# Side-chain swaps in a minibinder against a DUF4178 protein

The target was a DUF4178 domain-containing protein from unclassified Deltaproteobacteria.

Target sequence: MSAILWILIGGALIGGGYFAYRKSQQSGGARKELPSSPSRTLMTLQVNDIVTHFDTDYIVEGKLTFREDGSEWVKVLLADGGEQVWLSVEDKDGLVAGLSRAVDELSFTSRPPELITHGGHKYQLEKWGKAEVVQVGETATKRGKQCTYFEYKAPGGKSLSVEEWGEGSYEVLLGEEALAHAFEILPGDEVD

Starting binder sequence: MGTASKITVYDKFYIVRVAVFYKDKETGGYTITFINIKLPAKGNDTYKSVRKEARKKALAIYNQ

Folding the sequences together gives this model.
């Protein structure tokens, strides 16, 4: 609602109505306090938001929200040209982020081991569990409502994620931690 | 085709960075073009009104 855009308002209405209700939080310093955008964070990204990280601009194609025992985290599918990357985000006393890509050189048909050696790095299992998953938008091949996940770490901020999406369907993501404040968000515009 | 935008507020004007994006059907990739729109700040502006005006101007430039 554009209650402030009264360009075509008659003089009497501008004078009377404008003063009477404008003492409301209309922000006399509205220009300095005008919200530049909704409170949007990496956890609340929506499809068609634009995310910029260093020299790369991405479009949010889809989002997986994971929930387990009151905990919540997200994986957001970002697209750049013809490339896709996953942004993982969790709020643990501040946002913790990582960027990863799906890989084919590692595959599993059963529960992965506690230690995975790959590419000269030793990935140690840090956490695993089973989460309920809600999907919004396009998420490549991930469509399950539950995911058994295995999160691995290696020195240097390296990560490896193994995700089982039912019936022995395993996905492997390789990535690195990323600074949450290094991402800029442009909220997608509403369709009129 | 879609748009996204972010407003930066100054004392007498806004700078609105508008992204215009679309998916190329032949390549399957996205194309994103950024256009910066400068708008005079008015006392009765709202978040929605500023974005709507900026989007309109950015699309006019994009389509020339």
């Amino acid at each position: 609602m554009s209650a402030i855009l009264w360009i075509l308002i008659g003089g009497a209405l501008i004078g009377g109505g404008y003063f009477a209700y404008r003492k409301s939080q209309q922000s006399g310093g509205a220009r300095k306090e005008l919200p530049s955008s909704p409170s949007r964070t990496l956890m609340t990204l929506q499809v068609n938001d634009i995310v910029t990280h260093f020299d790369t601009d991405y479009i949010v194609e889809g989002k997986l929200t994971f929930r387990e025992d009151g905990s919540e985290w997200v994986k957001v599918l970002l697209a750049d040209g013809g490339e896709q990357v996953w942004l993982s985000v969790e709020d643990k006393d501040g946002l913790v982020a990582g960027l990863s890509r799906a890989v084919d050189e590692l595959s599993f048909t059963s529960r992965p081991p506690e230690l995975i050696t790959h590419g000269g790095h030793k990935y140690q299992l840090e956490k695993w569990g089973k989460a309920e998953v809600v999907q919004v938008g396009e998420t490549a091949t991930k469509r399950g409502k539950q995911c058994t996940y295995f999160e691995y770490k290696a020195p240097g901020g390296k990560s490896l994620s193994v995700e089982e999406w039912g019936e022995g369907s395993y996905e492997v993501l390789l990535g690195e931690e990323a600074l949450a404040h290094a991402f800029e968000i442009l909220p997608g515009d509403e369709v009129d | 085709m879609g748009t996204a935008s972010k407003i930066t507020v100054y004392d007498k004007f806004y700078i609105v960075r508008v992204a215009v994006f679309y998916k190329d059907k032949e390549t399957g990739g996205y194309t994103i073009t950024f256009i910066n729109i400068k708008l005079p700040a008015k006392g009765n502006d709202t978040y929605k009104s500023v974005r709507k005006e900026a989007r309109k101007k950015a699309l006019a430039i994009y389509n020339q």

All structures and binding effects described here were computed rather than measured.

## Round 1: A4V and R51K

Swapping A4V into the binder's first strand and R51K into its helix sent computed binding sharply down. A4 had rested against target I50 and L186, while R51 had hydrogen-bonded to the backbone of target P187 and G188 and formed a salt bridge with D189. Valine may have crowded a tight site, and lysine cannot reproduce arginine's spread of hydrogen bonds. However, the variant could not be placed reliably, and neither swap could be blamed individually.

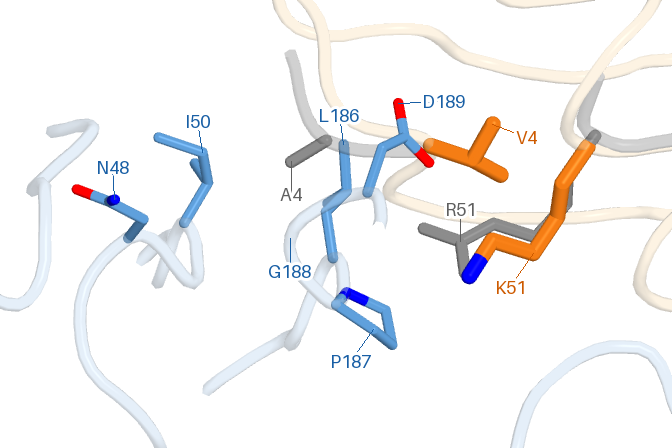
A4V and R51K laid onto the earlier pose near target I50 and L186 to D189, with old side chains gray, new ones orange and target residues blue. The close-ups each come from a single predicted structure, whose polar contacts are dashed; the text follows the consensus of the predictions, so the two can differ.

## Round 2: S5N and I7H

With S5N and I7H in the binder's first strand, the modelled interaction was about as strong as before. N5 kept the backbone hydrogen bond to target P187 but lost serine's bond to D189. H7 formed hydrogen bonds with target P35 and S37, where isoleucine had made no lasting contact. Gains and losses may have cancelled as the pose shifted, and the starting sequence remained the best design so far.

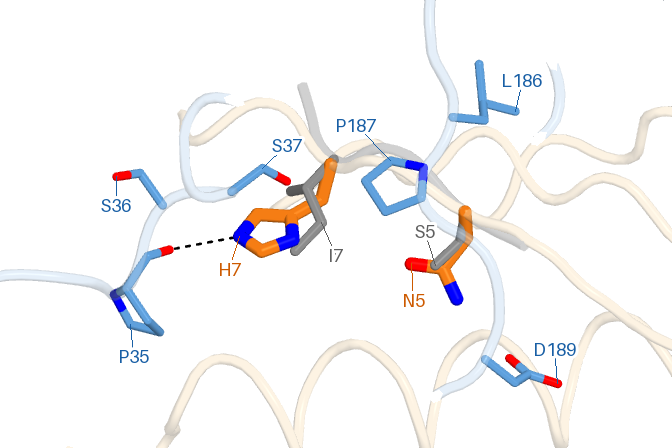
S5N and I7H beside target P35 to S37, P187 and D189.

## Round 3: I32F

The swap I32F, in the binder's third strand, was expected to hurt binding. Isoleucine had lain against target D57 and I59, and phenylalanine reached I50 and Y58 as well. The binder also moved, suggesting that the larger ring won its extra contacts at the expense of the overall fit. I32 was retained.

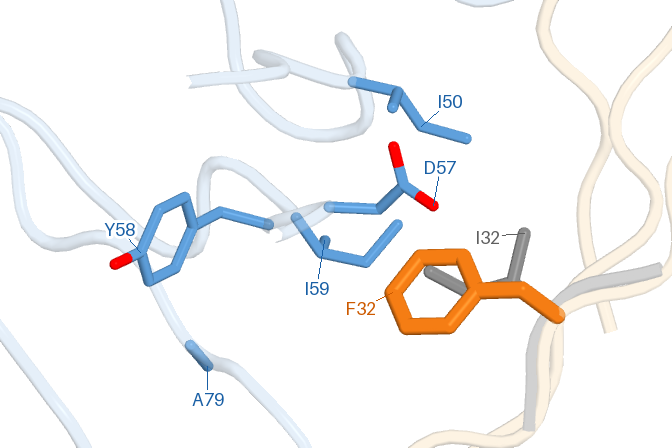
I32F among target I50, D57, Y58 and I59, with the old binder laid onto the new pose.

## Round 4: A41E and V50W

The binder next received A41E in a loop and V50W in the helix, and the modelled interface deteriorated. A41 and V50 had only grazed target R31 and L34, respectively. In the shifted pose, E41 lay against target R22 and W50 against L34. These closer contacts did not explain the loss, and both swaps were dropped.

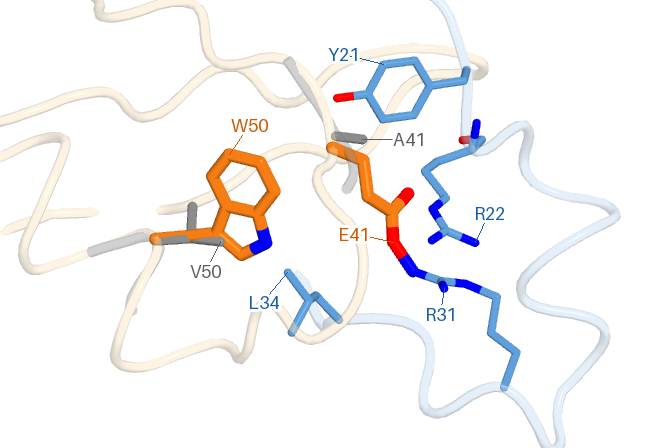
A41E and V50W near target R22, R31 and L34, with the old binder laid onto the new pose.

## Round 5: Y47E

Computed binding hardly changed with Y47E in the binder's helix. Tyrosine had stretched along target loop residues S36, S37 and P38, whereas glutamate retained only P38. The accompanying change of pose may have compensated for the missing ring. The swap was not adopted.

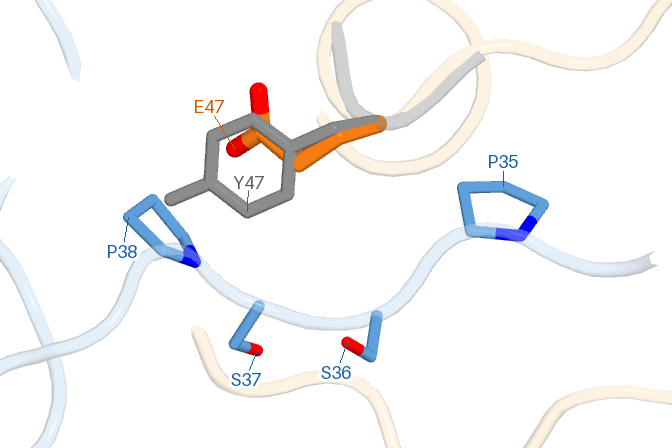
Y47E beside target P35 to P38, with the old binder laid onto the new pose.

## Round 6: A19E and G43R

Combining A19E in the binder's second strand with G43R in a loop made the modelled interaction far weaker. A19 had lightly touched target I50 and L186, and G43 had no consistent partner. No dependable pose emerged for the variant. A charge beside that hydrophobic pair was a plausible cause, although losing a flexible loop glycine could also have contributed.

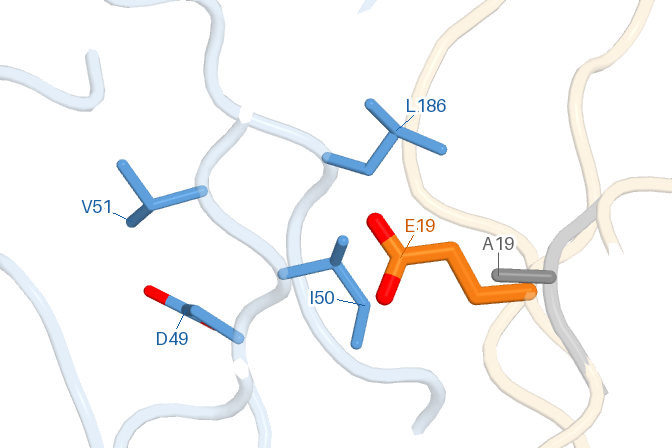
A19E laid onto the earlier pose near target D49, I50, V51 and L186.

## Round 7: V9F

V9F, in the binder's first strand, was expected neither to help nor to hurt. Valine had leaned on target R31, and after a shift in pose phenylalanine leaned on neighbouring K32. Both target side chains offer a long hydrocarbon stem, so the swap may simply have traded similar contacts. V9 stayed.

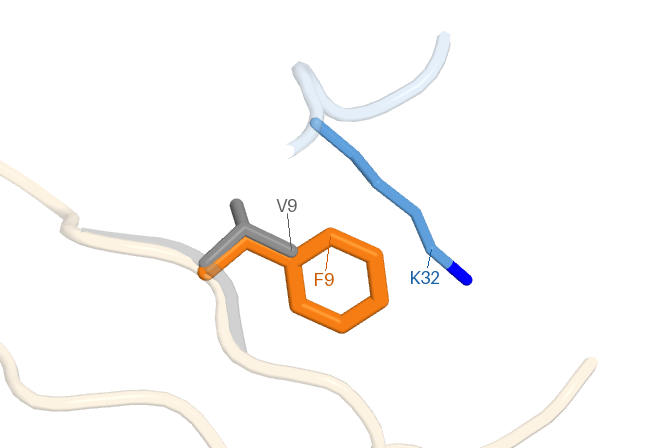
V9F beside target K32, with the old binder laid onto the new pose.

## Round 8: Y30F

Removing a hydroxyl from the binder's third strand through Y30F left the modelled interface about as good as before. The hydrogen bond to target E61 disappeared, but the ring still covered I59, E61 and A79, and the backbone still bonded to target G81. The hydroxyl therefore seemed dispensable, though the swap was not carried forward.

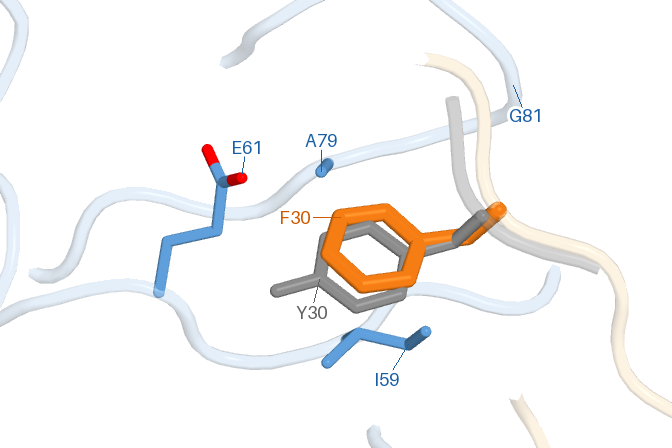
Y30F against target I59, E61, A79 and G81.

## Round 9: Y10K

The binder loop swap Y10K had little effect on computed binding. Tyrosine had merely brushed target R31, and lysine found no regular partner in the shifted pose. A position so loosely engaged probably had little to lose, and the starting sequence was still the best design so far.

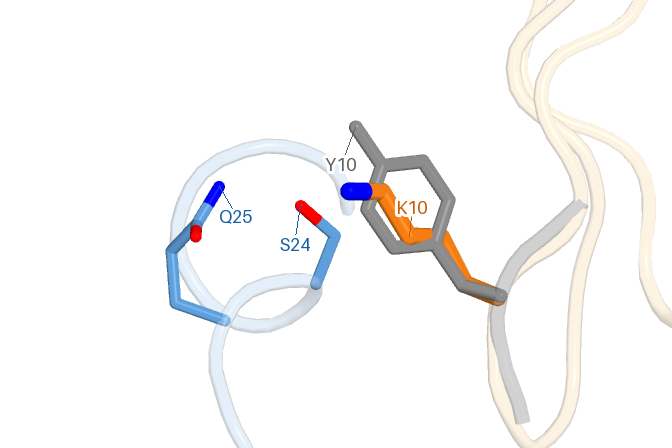
Y10K with target S24 and Q25, the old binder laid onto the new pose.

## Round 10: S5P

When S5P was introduced into the binder's first strand, the modelled interface deteriorated severely. Serine had made a backbone hydrogen bond with target P187 and another hydrogen bond with D189. Proline scarcely reached either, and the binder shifted. Because proline lacks a backbone NH and restricts strand geometry, it probably disrupted the pairing that asparagine had preserved in round 2.

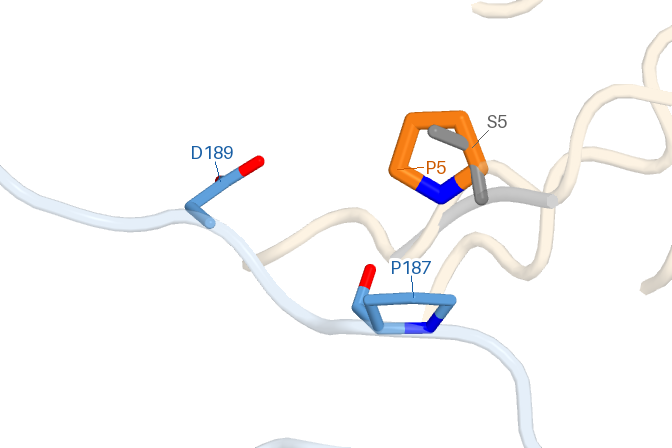
S5P near target P187 and D189, with the old binder laid onto the new pose.

## Round 11: T3V

Computed binding went up with T3V in the binder's first strand. Valine gave up threonine's side-chain hydrogen bond to target D189 but kept the backbone bond and the packing there. As the pose adjusted, binder K6 met target L186, binder Y47 gained a backbone hydrogen bond with target P35, and binder R55 formed a salt bridge with D189, although binder S5 lost its bond to that residue.

Valine has threonine's branched shape and suits a strand, so the benefit may have come from reseating the binder while preserving the backbone pairing. This variant became the best design so far.

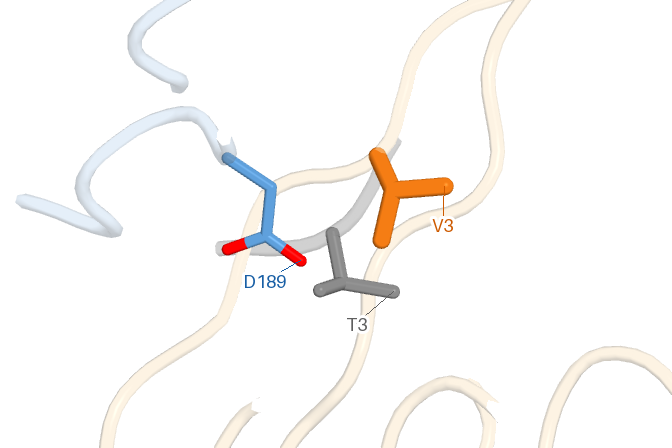
T3V beside target D189.

## Round 12: D11N

Adding the loop swap D11N to the T3V binder left the modelled interaction essentially unchanged. Aspartate had touched target M1, whereas asparagine only skimmed target A30, and binder V9 picked up target L34. The negative charge at position 11 appeared unimportant, and the swap was set aside.

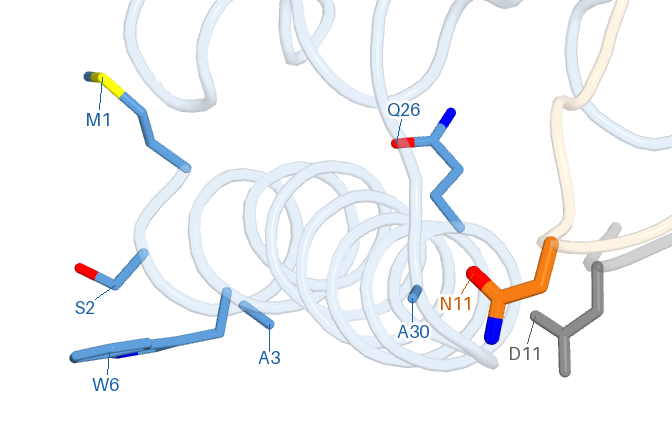
D11N with target residues including M1, W6, Q26 and A30.

## Round 13: S5Q and N36T

With S5Q in the binder's first strand and N36T in its third, the modelled interaction got stronger. Q5 maintained the backbone bond to target P187 and also lay against D189, restoring the hydrogen bond lost in round 11. The pose shifted, and binder K23 gained a salt bridge with target E61.

Position 36 had no persistent target contact before or after. Glutamine's longer reach was thus the likelier explanation, but the swaps were not tested separately. Both joined T3V in the best design so far.

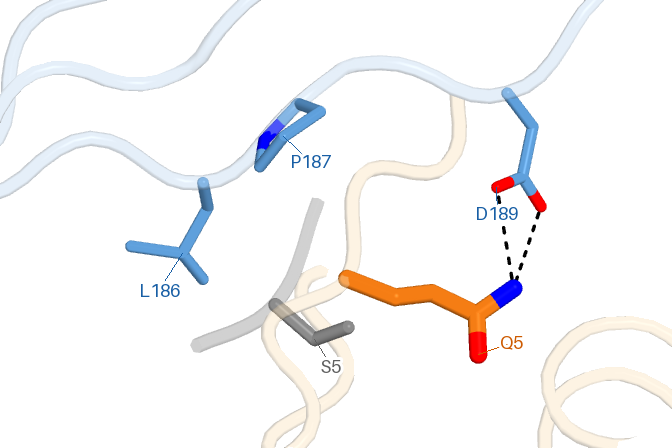
S5Q beside target L186, P187 and D189.

## Round 14: Y47E

The helix swap Y47E was tried again on the updated binder, and computed binding went down. Tyrosine had been lying along target S36 to P38 with its backbone bonded to P35, while glutamate made only glancing contact with this loop. That backbone bond had been absent from the starting design, which may explain why a swap tolerated in round 5 now carried a cost.

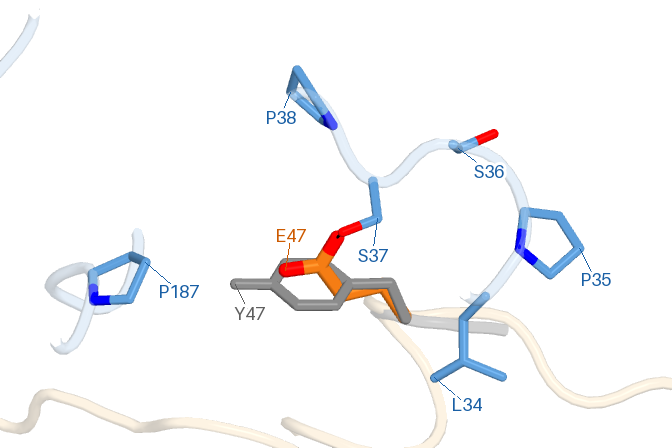
Y47E beside target L34 to P38 and P187.

## Round 15: I32F and Y47E

Together, I32F in the binder's third strand and Y47E in its helix were expected to hurt binding greatly. F32 again added target I50 and Y58 to its contacts as the pose moved, while E47 lost tyrosine's hold on the target loop and just brushed L34 and P35. Each swap had been unfavorable alone, in rounds 3 and 14, so their costs probably accumulated.

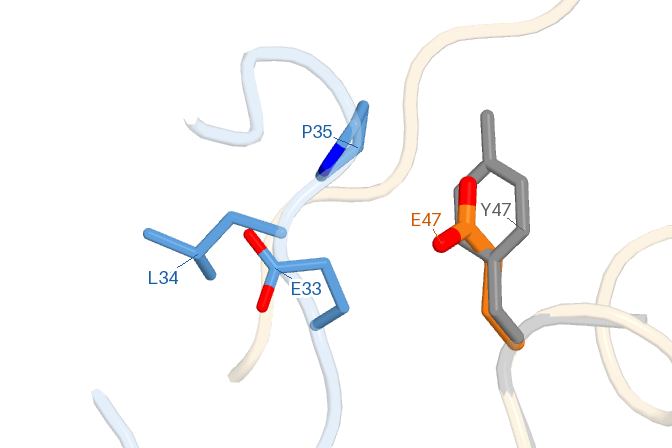
Y47E near target E33, L34 and P35, with the old binder laid onto the new pose.

## Round 16: A41D and Y47E

Pairing the binder loop swap A41D with Y47E weakened the modelled interaction. D41 only grazed target K32, where alanine had no stable contact. E47 touched and hydrogen-bonded to target S37 but lost the other contacts of tyrosine, and binder V50 parted from target L34. The result resembled round 14, suggesting that the new polar contact could not replace the ring's broad coverage.

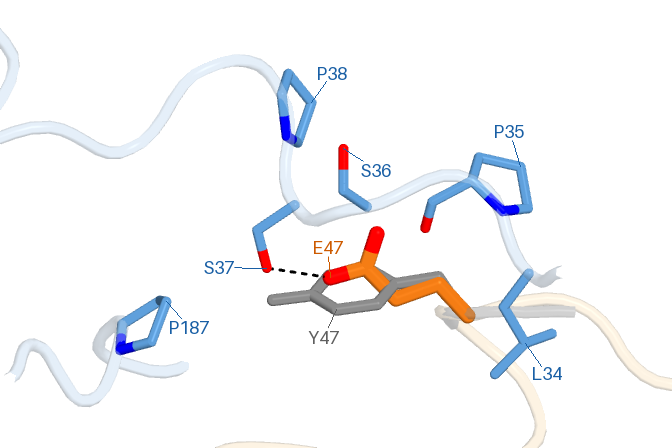
Y47E alongside target L34 to P38 and P187.

## Round 17: V3T and Q5S

V3T and Q5S returned the binder's first strand to its starting sequence, and the modelled interface deteriorated. Both backbone bonds survived and T3 regained its side-chain bond to target D189, but neither position packed against D189 any longer, and glutamine's hydrogen bond was gone. Since binder T36 was still present, it apparently could not sustain the earlier gains alone. V3 and Q5 were kept.

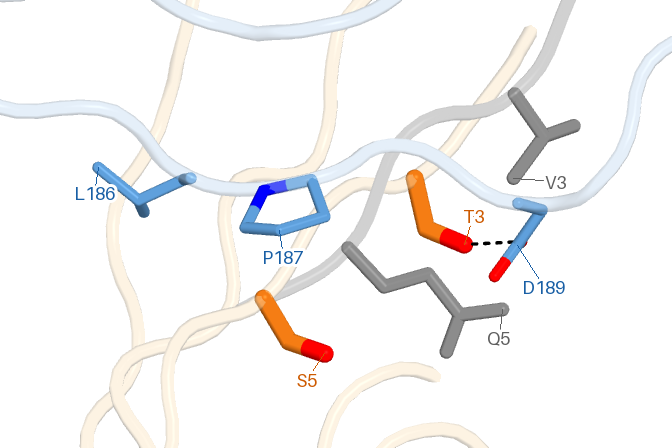
V3T and Q5S beside target L186, P187 and D189.

## Round 18: D11E and A19D

After D11E in a binder loop and A19D in the second strand, computed binding fell steeply. Position 11 had no lasting contact in either form. D19 pressed against target I50, which alanine had only brushed, while binder R17 lost its salt bridge with target E184 and binder F34 left target L186. As in round 6, an acid beside hydrophobic residues was the likely cause, though neither round isolated it.

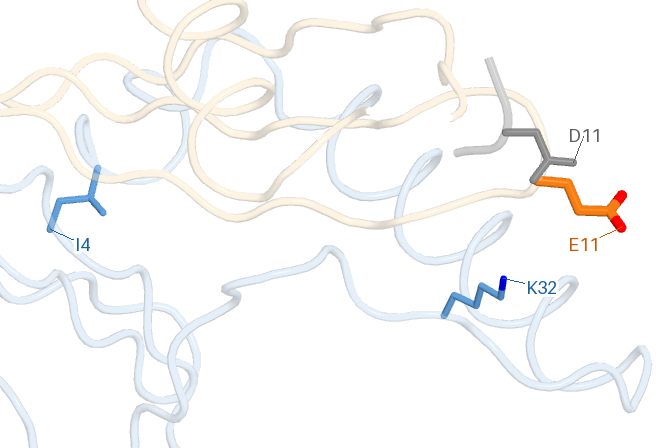
D11E with target I4 and K32.

## The design with T3V, S5Q and N36T

The best design overall came from round 13 and carried T3V, S5Q and N36T. Its interface was confidently predicted, and its computed binding was stronger than that of the starting binder.

Final binder sequence: MGVAQKITVYDKFYIVRVAVFYKDKETGGYTITFITIKLPAKGNDTYKSVRKEARKKALAIYNQ

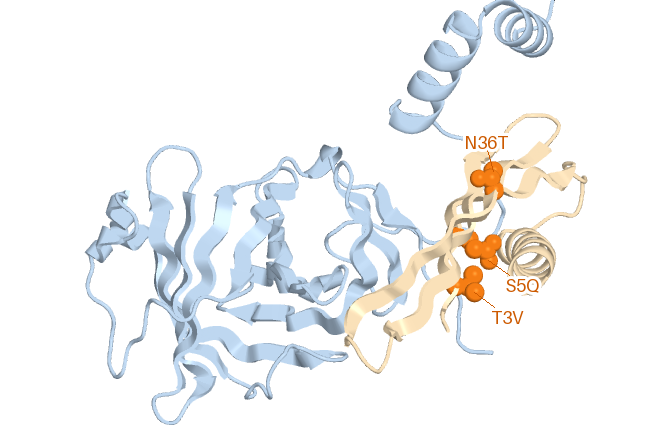
The whole final complex, with the target pale blue, the binder pale orange and the side chains changed by T3V, S5Q and N36T as orange spheres.

## What this target wants from a binder

The predictions favored a binder strand that paired with the backbone of target P187 and D189, with valine at position 3 and a long polar side chain, glutamine, at position 5. Basic residues complemented the nearby acids: binder K6 and R17 met target E184, and binder R51 and R55 met target D189.

The target's hydrophobic surface at I50, I59 and L186 was covered by binder A4, F21, Y30, I32 and F34. Position 30 accepted tyrosine or phenylalanine, whereas position 32 did better with isoleucine than with phenylalanine. Alanine appeared safest at positions 4 and 19, and arginine at 51, although that evidence came from paired swaps. The target loop from P35 to P38 favored tyrosine over glutamate at binder position 47 in the improved design, while single swaps at binder positions 9 to 11 made little difference.

The predictions argued against proline in the pairing strand at position 5, an acid at 19 or 47, and added bulk at 32, even where the larger side chain touched more of the target.